# Designing a minibinder against a MarR family regulator

The target was a DNA-binding transcriptional regulator of the MarR family, from Selenomonas, possibly a single domain of it.

Target sequence: MEAQVSPSLSQQFVEIMVLLHNNFGRQTQVPLPLNQFGVLCVLMDTQGLTITDISRQLNISKQQMTNIIDKLVSAGYVSKEPDPVDRRRLVITISRKGKKLLEEHMEQFRQRFESHAQNLTRDERQELATILRRYYELINKMFA

Starting minibinder, 70 residues: SNKKASIYLVMYAYYLAAEAEEKYLKEGNEEKAELAYKAKIATMFLVGAPVEVVIEFTKKLKDFLKELEK

Modelled complex:
């Protein structure tokens, strides 16, 4: 009787994403205007990028990007340096202050997860960690 | 490249759609708000994806949101 109605893999995936959104995503505020936040996100794991590179990755015009970068420099979140190879070009680097802002933003998600994880036993938390690790592996394979 | 996108890049895509959703909710446009919401949920599928996949998705997301404005 119940055998003819099983959620598809895609349905289960969407339901998990909605569950996570409802419990974590809705409670988080963006700490900067969105285009400024996006620049920091692109720069976070780099040694620096040119304005052209950032503009391409975010699909934002160079004219608009120059204004965004100037605001971020003024706030202390990034610095502009001449490119060592071609000094006519500027390299944009995220500052320690900018990295801290993004790290603190991510910490909000961790804290919310931790508060909910108190409803799980130690064994259940270990099981969830194993499941998340395997999930991550399979998702990477799906995108290969 | 097989390099995974940082979670921060995925968060940017999420917030692009979330901003559009909030805008349409304030305007009372439930149809467009629902489309933005679905796009927002779709960005969560990017966790663990290669950086090139996330960048391409984000470009398509921005194009989608521009068309939605019309």
């Amino acid at each position: 009787m119940e055998a003819q109605v099983s959620p598809s893999l895609s349905q289960q995936f969407v339901e998990i994403m909605v569950l996570l959104h409802n419990n974590f995503g809705r409670q988080t505020q963006v700490p900067l205007p969105l285009n400024q936040f996006g620049v920091l996100c692109v720069l976070m794991d780099t040694q620096g990028l040119t304005i052209t590179d950032i503009s391409r990755q975010l699909n934002i015009s160079k004219q608009q990007m120059t204004n965004i970068i100037d605001k971020l420099v003024s706030a202390g979140y990034v610095s502009k340096e001449p490119d060592p190879v071609d000094r006519r070009r500027l390299v944009i680097t995220i500052s320690r202050k900018g990295k801290k802002l993004l790290e603190e933003h991510m910490e909000q998600f961790r804290q919310r997860f931790e508060s909910h994880a108190q409803n799980l036993t130690r064994d259940e938390r270990q099981e969830l960690a194993t499941i998340l690790r395997r999930y991550y592996e399979l998702i990477n394979k799906m995108f290969a | 490249s097989n390099k995974k996108a940082s979670i921060y890049l995925v968060m940017y895509a999420y917030y692009l759609a979330a901003e559009a959703e909030e805008k349409y909710l304030k305007e009372g446009n439930e149809e467009k708000a629902e489309l933005a919401y679905k796009a927002k949920i779709a960005t969560m599928f990017l966790v663990g994806a290669p950086v090139e996949v996330v960048i391409e998705f984000t470009k398509k997301l921005k194009d989608f949101l521009k068309e939605l404005e019309k």

## The site

The site was largely helical. The binder's first helix lay along target Leu34, Phe37, Gly38, Cys41, Leu102, His105 and Met106. Its second helix faced target Phe13 to His21, the following loop reached Phe143, and its third helix met Gln57 and Leu58.

All structures, and all verdicts on whether binding rose, fell or held steady, came from computation rather than measurement. Each design was made from, and compared with, the parent sequence, meaning the best one up to that point.

## M11N + K62R

M11N + K62R was predicted to bind more weakly and was dropped. In the parent sequence, binder Met11 rested against target His105 and Met106, while binder Lys62 hydrogen-bonded to the backbone of target Leu58. The new complex could not be modelled reliably. Short, polar asparagine may have been a poor substitute for methionine, but neither change was tested alone.

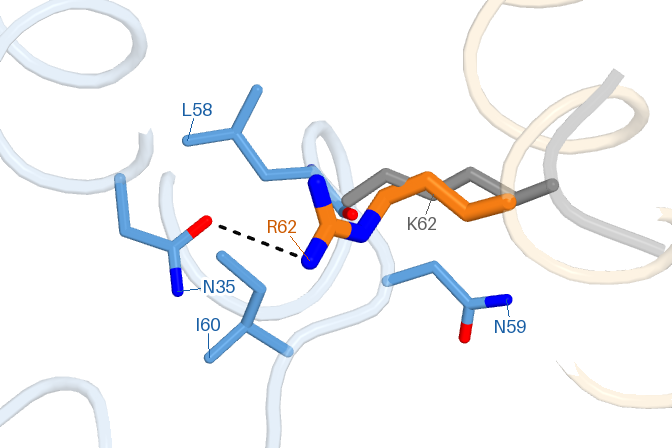
K62R near target Asn35, Leu58, Asn59 and Ile60, with the old side chain gray, the new one orange and the target's residues blue. Only one of the repeated predictions is pictured each time, with dashes for its possible hydrogen bonds; the text follows the consensus of the predictions, so the two can differ.

## S6A + K40R

The pair S6A + K40R was predicted to be tolerated, with no advantage, so the parent sequence stayed. Binder Ser6 had only grazed target Cys41 and Asp45, and alanine made no lasting contact. Binder Arg40 kept lysine's hydrogen bond to target His21 but not its packing. Small gains elsewhere, including binder Tyr15 against target Phe109, brought no net benefit.

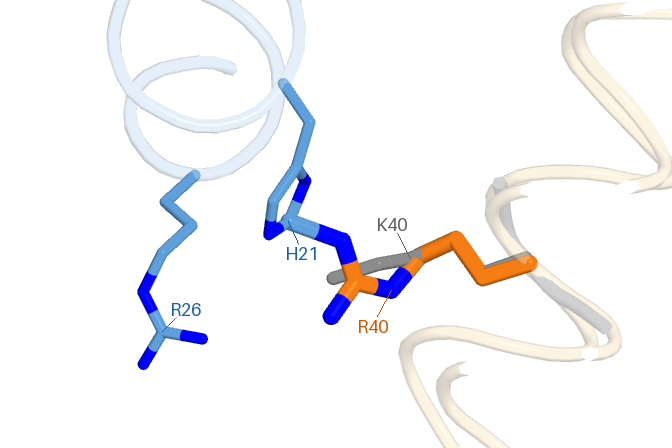
K40R beside target His21 and Arg26.

## F45G + K62V

With F45G + K62V, the binder was predicted to bind more tightly, and both changes were carried forward. Binder Phe45 had packed against target Phe13, Val14 and Met17, whereas glycine only brushed that surface. Binder Val62 exchanged the hydrogen bond to target Leu58 for packing against Asn59, whose backbone also gained a hydrogen bond from binder Lys66.

Removing an aromatic contact usually costs something. Perhaps the ring had crowded the site, or the new contacts at target Asn59 outweighed its loss.

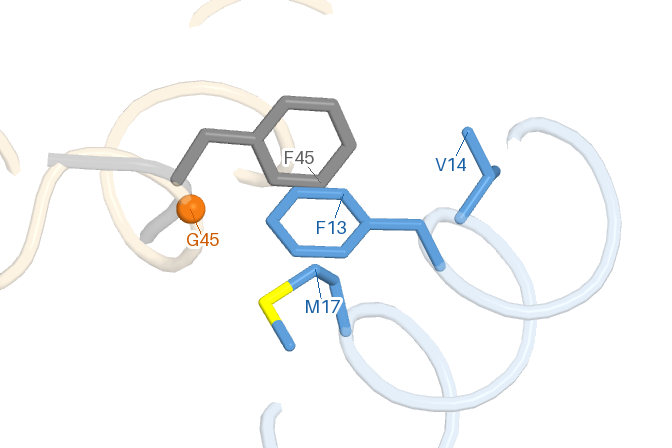
F45G facing target Phe13, Val14 and Met17.

## Y14V + Y15M

Y14V + Y15M was predicted to be severely damaging and was discarded. Binder Tyr14 had packed against and hydrogen-bonded to target His21 and the Gly25 backbone. Binder Tyr15 had lain among target Thr28, Val30, Phe37 and His105, hydrogen-bonding to the last. No dependable pose emerged without them. Neither valine nor methionine offers a ring or a hydroxyl, which plausibly accounted for the loss.

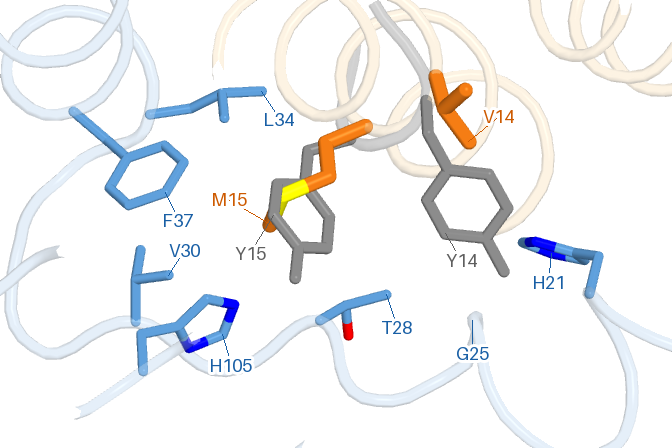
Y14V and Y15M among target His21, Gly25, Thr28, Val30, Leu34, Phe37 and His105.

## G48Q

Predicted binding was essentially unchanged by G48Q, which was not retained. Binder Gly48, in a loop, had scarcely reached target Asn140 and Phe143. Glutamine hydrogen-bonded to target Tyr136 and packed against it and Asn140, while binder Met11 shifted from target Phe109 to Phe37. The loop evidently had room for a side chain, although added contact did not improve the design.

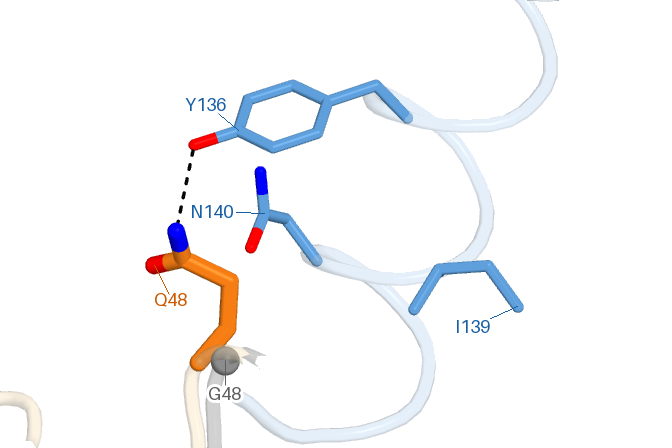
G48Q next to target Tyr136, Ile139 and Asn140.

## Y15H + G45E

The design carrying Y15H + G45E was predicted to bind far more weakly and was set aside. Its placement on the target was uncertain. Histidine is shorter than tyrosine and may have failed to reach from binder position 15 to target His105. Glutamate at binder position 45 introduced a charge where glycine had faced nonpolar target Phe13, Met17 and Phe143. Either could have been responsible.

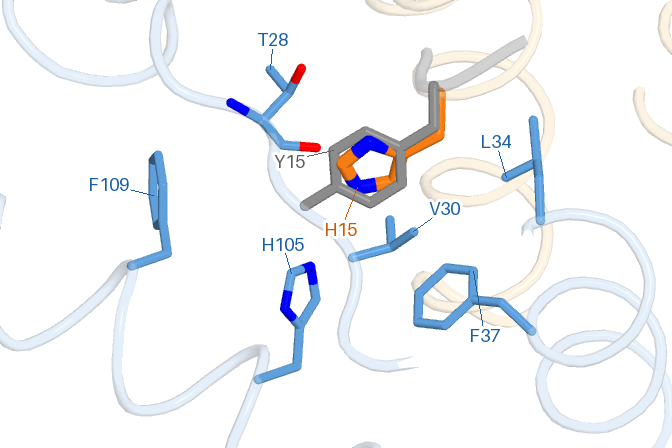
Y15H amid target Thr28, Val30, Leu34, Phe37, His105 and Phe109.

## I7L

On its own, I7L was predicted to be advantageous, and it entered the parent sequence. Both residues at binder position 7 packed against target Met106, and the hydrogen bond from binder Lys66 to target Asn59 disappeared, so the contacts did not explain the gain. Leucine generally suits helices better than β-branched isoleucine, which may have helped.

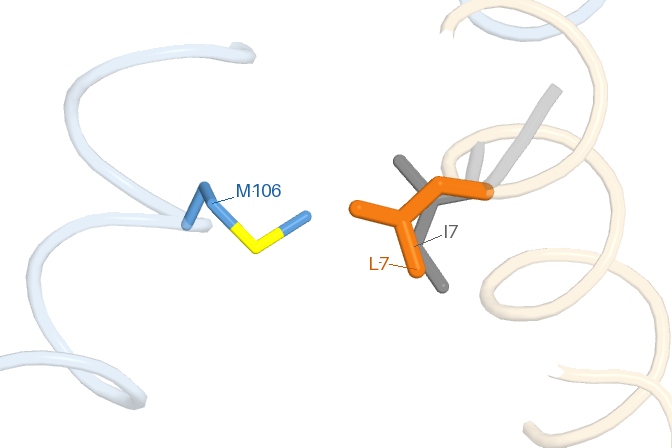
I7L against target Met106.

## G45D

Weaker binding was predicted for G45D, so glycine stayed. Binder Gly45 had lightly touched target Phe13 and Phe143, but aspartate found no stable partner. Binder Val51 gained contact with target Asp45, while binder Ile41 and Ala49 lost target Val18 and Phe143, respectively. A carboxylate is costly to strip of water, and this nonpolar patch probably offered no compensation, consistent with the earlier glutamate design.

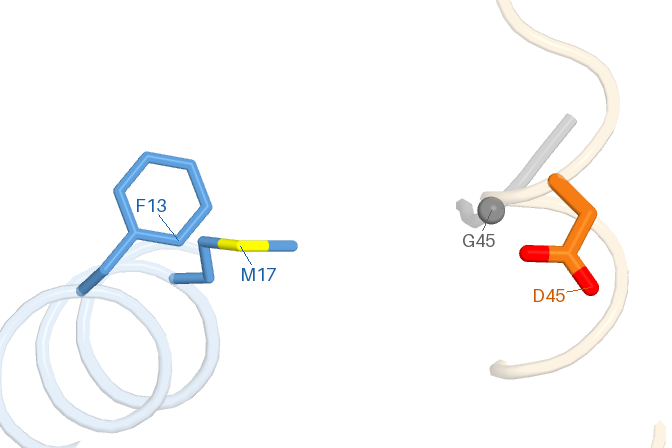
G45D near target Phe13 and Met17.

## K4E + K40A

K4E + K40A was predicted to bind more tightly and became the parent sequence. Binder Lys4 had by then only skimmed target Asp45, whereas glutamate packed against and hydrogen-bonded to target Tyr136. Alanine at binder position 40 gave up lysine's hydrogen bond and packing with target His21.

Binder Glu21 now hydrogen-bonded to that histidine and formed a salt bridge with target Arg26, whose backbone also bonded to binder Tyr14. Binder Met11 lost target His105. Removing Lys40 may have freed space for this polar network, though the two changes were not separated.

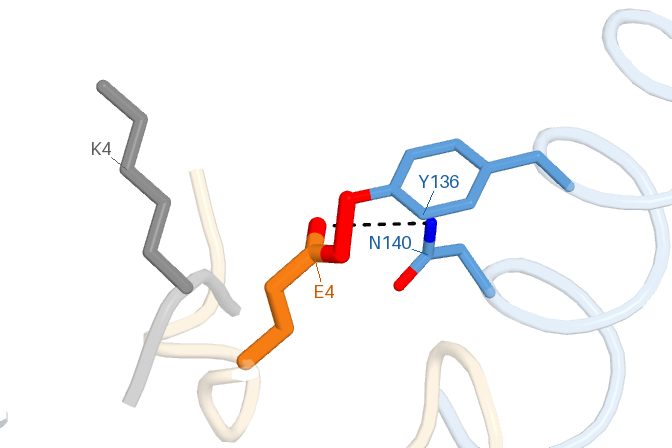
K4E beside target Tyr136 and Asn140, with the old binder laid onto the new pose.

## I55L

The change I55L was predicted to tighten binding and was kept. Binder Leu55 packed against target Gln57, just as isoleucine had. The differences lay in the first helix: binder Ala5 met target Asp45, and binder Leu9 replaced Tyr12 against target Cys41. Binder Glu4 also ended up near the like charge of target Asp45. A subtle reseating of the binder may have helped, but the local contact gave no explanation.

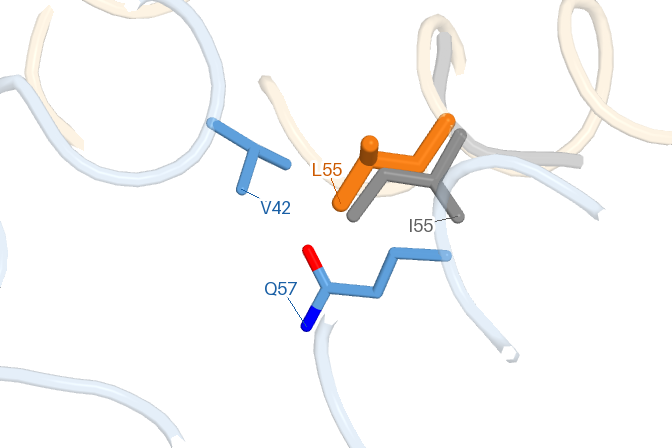
I55L near target Val42 and Gln57.

## Y15F

Y15F was predicted to bind much more weakly and was rejected. Binder Phe15 preserved the packing against target Thr28, Val30, Leu34 and Phe37, but lost both the hydrogen bond and the packing with target His105. Since the two side chains differ only by a hydroxyl, this design pointed to that group, probably through its link to the histidine.

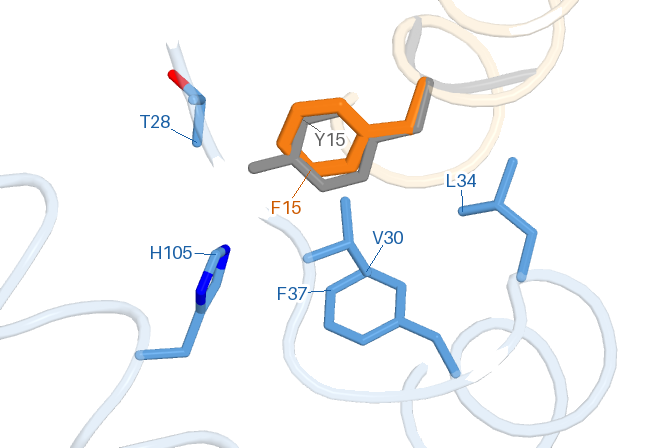
Y15F among target Thr28, Val30, Leu34, Phe37 and His105.

## Y8D + V47I

Together, Y8D + V47I were predicted to be damaging, and neither was kept. Binder Tyr8 had covered target Cys41, Met44, Leu102 and Met106, of which aspartate reached only Cys41 and Leu102. Binder Ile47 lost valine's faint contact with target Ile139. New hydrogen bonds from binder Lys3 and Ser6 to target Asp45 did not make up the difference. A short, charged residue in a hydrophobic pocket was the likelier culprit.

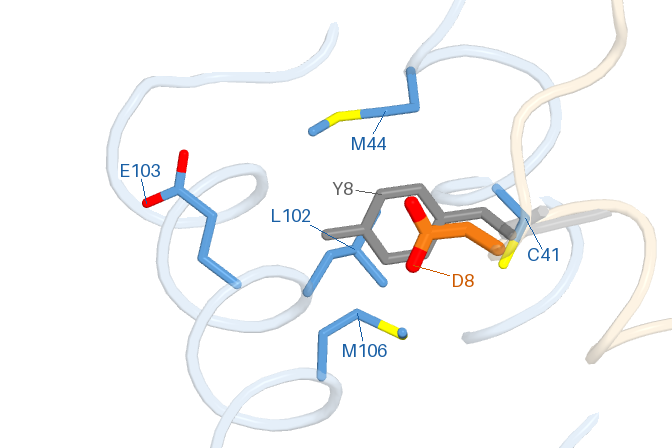
Y8D facing target Cys41, Met44, Leu102, Glu103 and Met106.

## L9I + E21D

A large drop in binding was predicted for L9I + E21D, and the parent sequence stood. Binder Leu9 had packed against target Cys41 and Val42. Isoleucine kept only Val42, with binder Tyr12 moving onto Cys41. Binder Asp21 formed a salt bridge with target Arg26 but lacked glutamate's hydrogen bond to His21. Both changes were conservative, suggesting that branching or reach mattered at one or both positions.

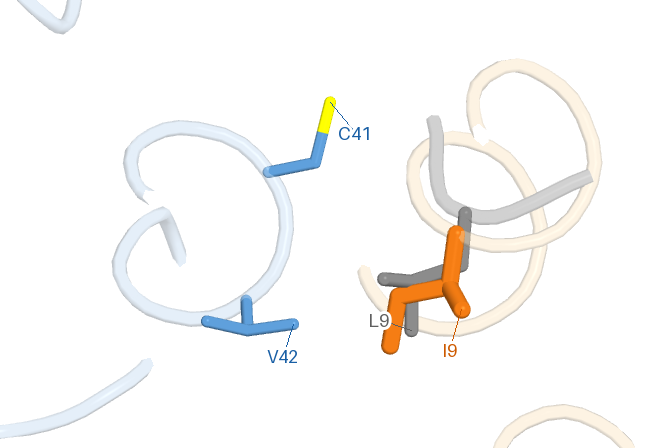
L9I beside target Cys41 and Val42.

## Y8L

Y8L was predicted to be tolerated, giving no reason to replace tyrosine. Binder Leu8 retained the packing against target Cys41, Met44, Leu102 and Met106, and binder Glu4 no longer sat close to target Asp45. This pocket apparently needed hydrophobic bulk more than a ring or a hydroxyl.

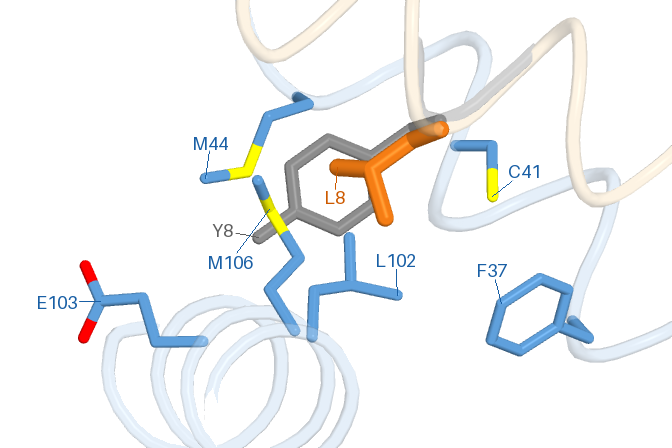
Y8L among target Phe37, Cys41, Met44, Leu102, Glu103 and Met106.

## Y15L

With Y15L, the binder was predicted to bind more weakly, so Tyr15 remained. Leucine held on to target Thr28 and Leu34 but lost Val30, Phe37 and His105. Binder Met11 gained target Phe37, while binder Leu7 lost target Met106. The missing link to His105 again seemed costly, although the contacts did not reveal why leucine suffered less than phenylalanine.

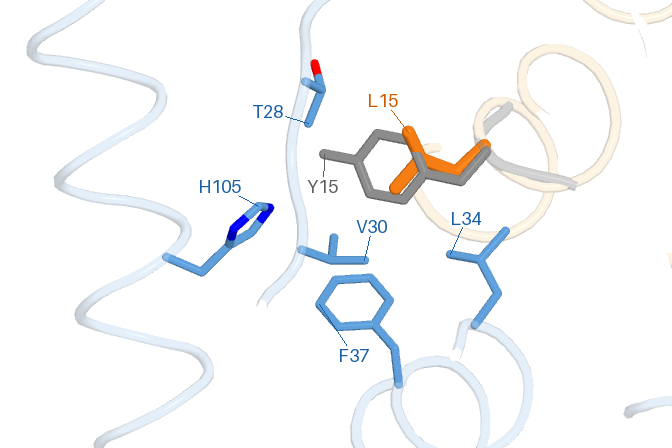
Y15L near target Thr28, Val30, Leu34, Phe37 and His105.

## Y8W + I41F

The combination Y8W + I41F was predicted to be damaging and was not adopted. Binder Trp8 touched the same target residues as tyrosine. Binder Phe41 kept target Met17 but traded Val18 and His21 for Val14. Binder Leu7, Met11 and Met44 lost their packing against target Met106, Phe109 and Leu20, respectively. One or both larger rings may have propped the surfaces apart.

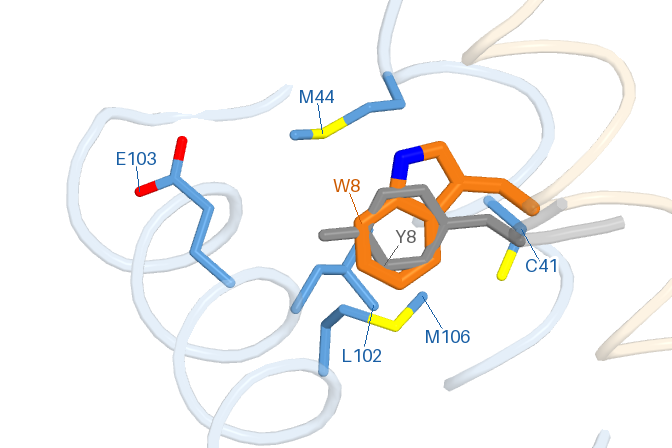
Y8W against target Cys41, Met44, Leu102, Glu103 and Met106.

## Y14M + E21D

Y14M + E21D was predicted to bind more weakly and went no further. Binder Tyr14 had packed against target His21 and Gly25 and hydrogen-bonded to His21 and the Arg26 backbone, whereas methionine made no persistent contact. Binder Asp21 lost the bond to target His21 and only grazed Arg26. Despite gains elsewhere, including binder Tyr37 against target Arg26, dismantling this polar network probably caused the decline.

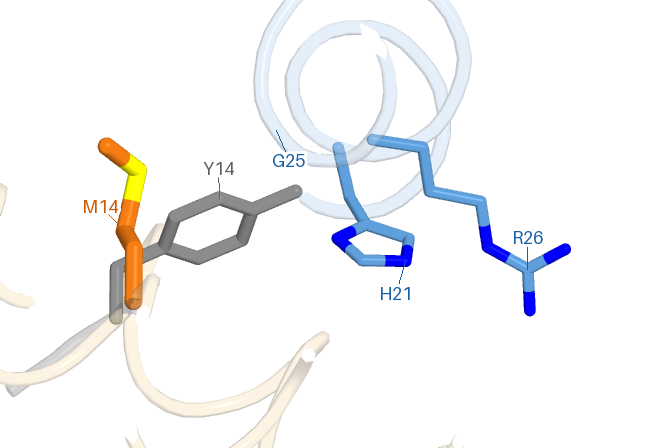
Y14M beside target His21, Gly25 and Arg26.

## E4D + Y12E

For E4D + Y12E, the predicted damage was severe, and both changes were discarded. Binder Glu4 had sat near target Asp45, and binder Tyr12 had packed against target Leu34, Gly38 and Leu58. The new design gave no trustworthy pose. Since position 4 kept its charge, placing glutamate on the nonpolar surface beneath position 12 was the more plausible cause, though it was not isolated.

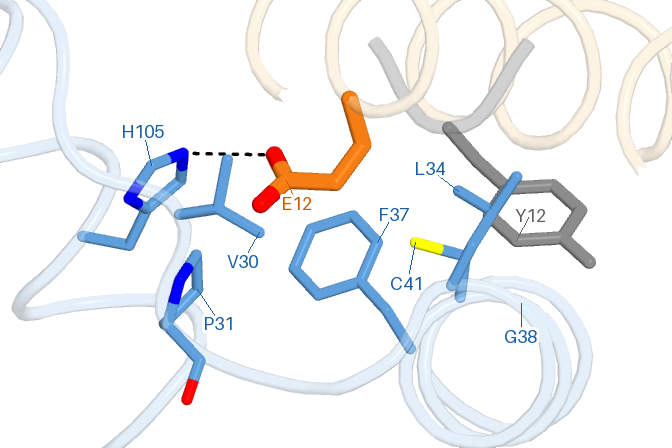
Y12E among target Val30, Pro31, Leu34, Phe37, Gly38, Cys41 and His105.

## The final design

The best design emerged from the I55L step and carried K4E + I7L + K40A + F45G + I55L + K62V. It was predicted to bind far more tightly than the starting sequence, with a confidently modelled interface.

Final sequence: SNKEASLYLVMYAYYLAAEAEEKYLKEGNEEKAELAYKAAIATMGLVGAPVEVVLEFTKKLVDFLKELEK

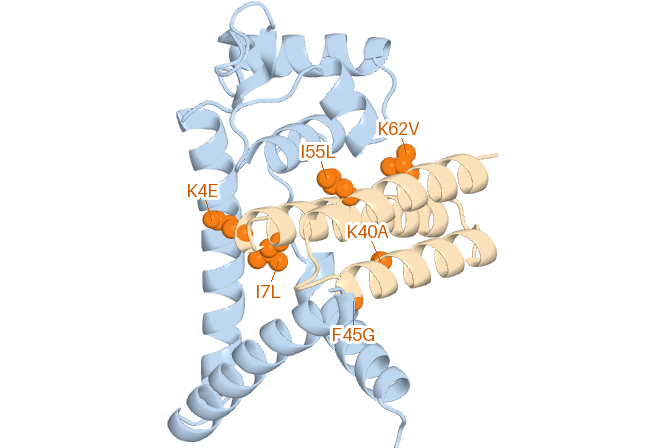
The whole final complex, with the target pale blue, the binder pale orange and the side chains that differ from the start as orange spheres.

## What this target wants from a binder

The predictions favored an interface built on the binder's first helix. The clearest preference was for tyrosine at position 15, with its ring near target Val30 and Phe37 and its hydroxyl bonded to His105. Position 8 accepted tyrosine or leucine in the pocket by target Leu102 and Met106, and leucine was preferred at position 7. Binder Leu9, Met11 and Tyr12 extended this hydrophobic face, although they were changed only in pairs with other positions.

Around target His21 and Arg26, the predictions favored binder Tyr14 and Glu21 as polar partners, with Ile41 and Met44 packing nearby, again without single-change evidence. In the third helix they favored Leu55 against target Gln57. Binder Glu4 with Ala40, and Gly45 with Val62, were supported only as pairs.

The predictions argued against replacing Tyr15, even with phenylalanine, and against an acidic residue at binder position 45. More tentatively, they disfavored acids at positions 8 and 12, shortening Glu21, and enlarging positions 8 and 41 together.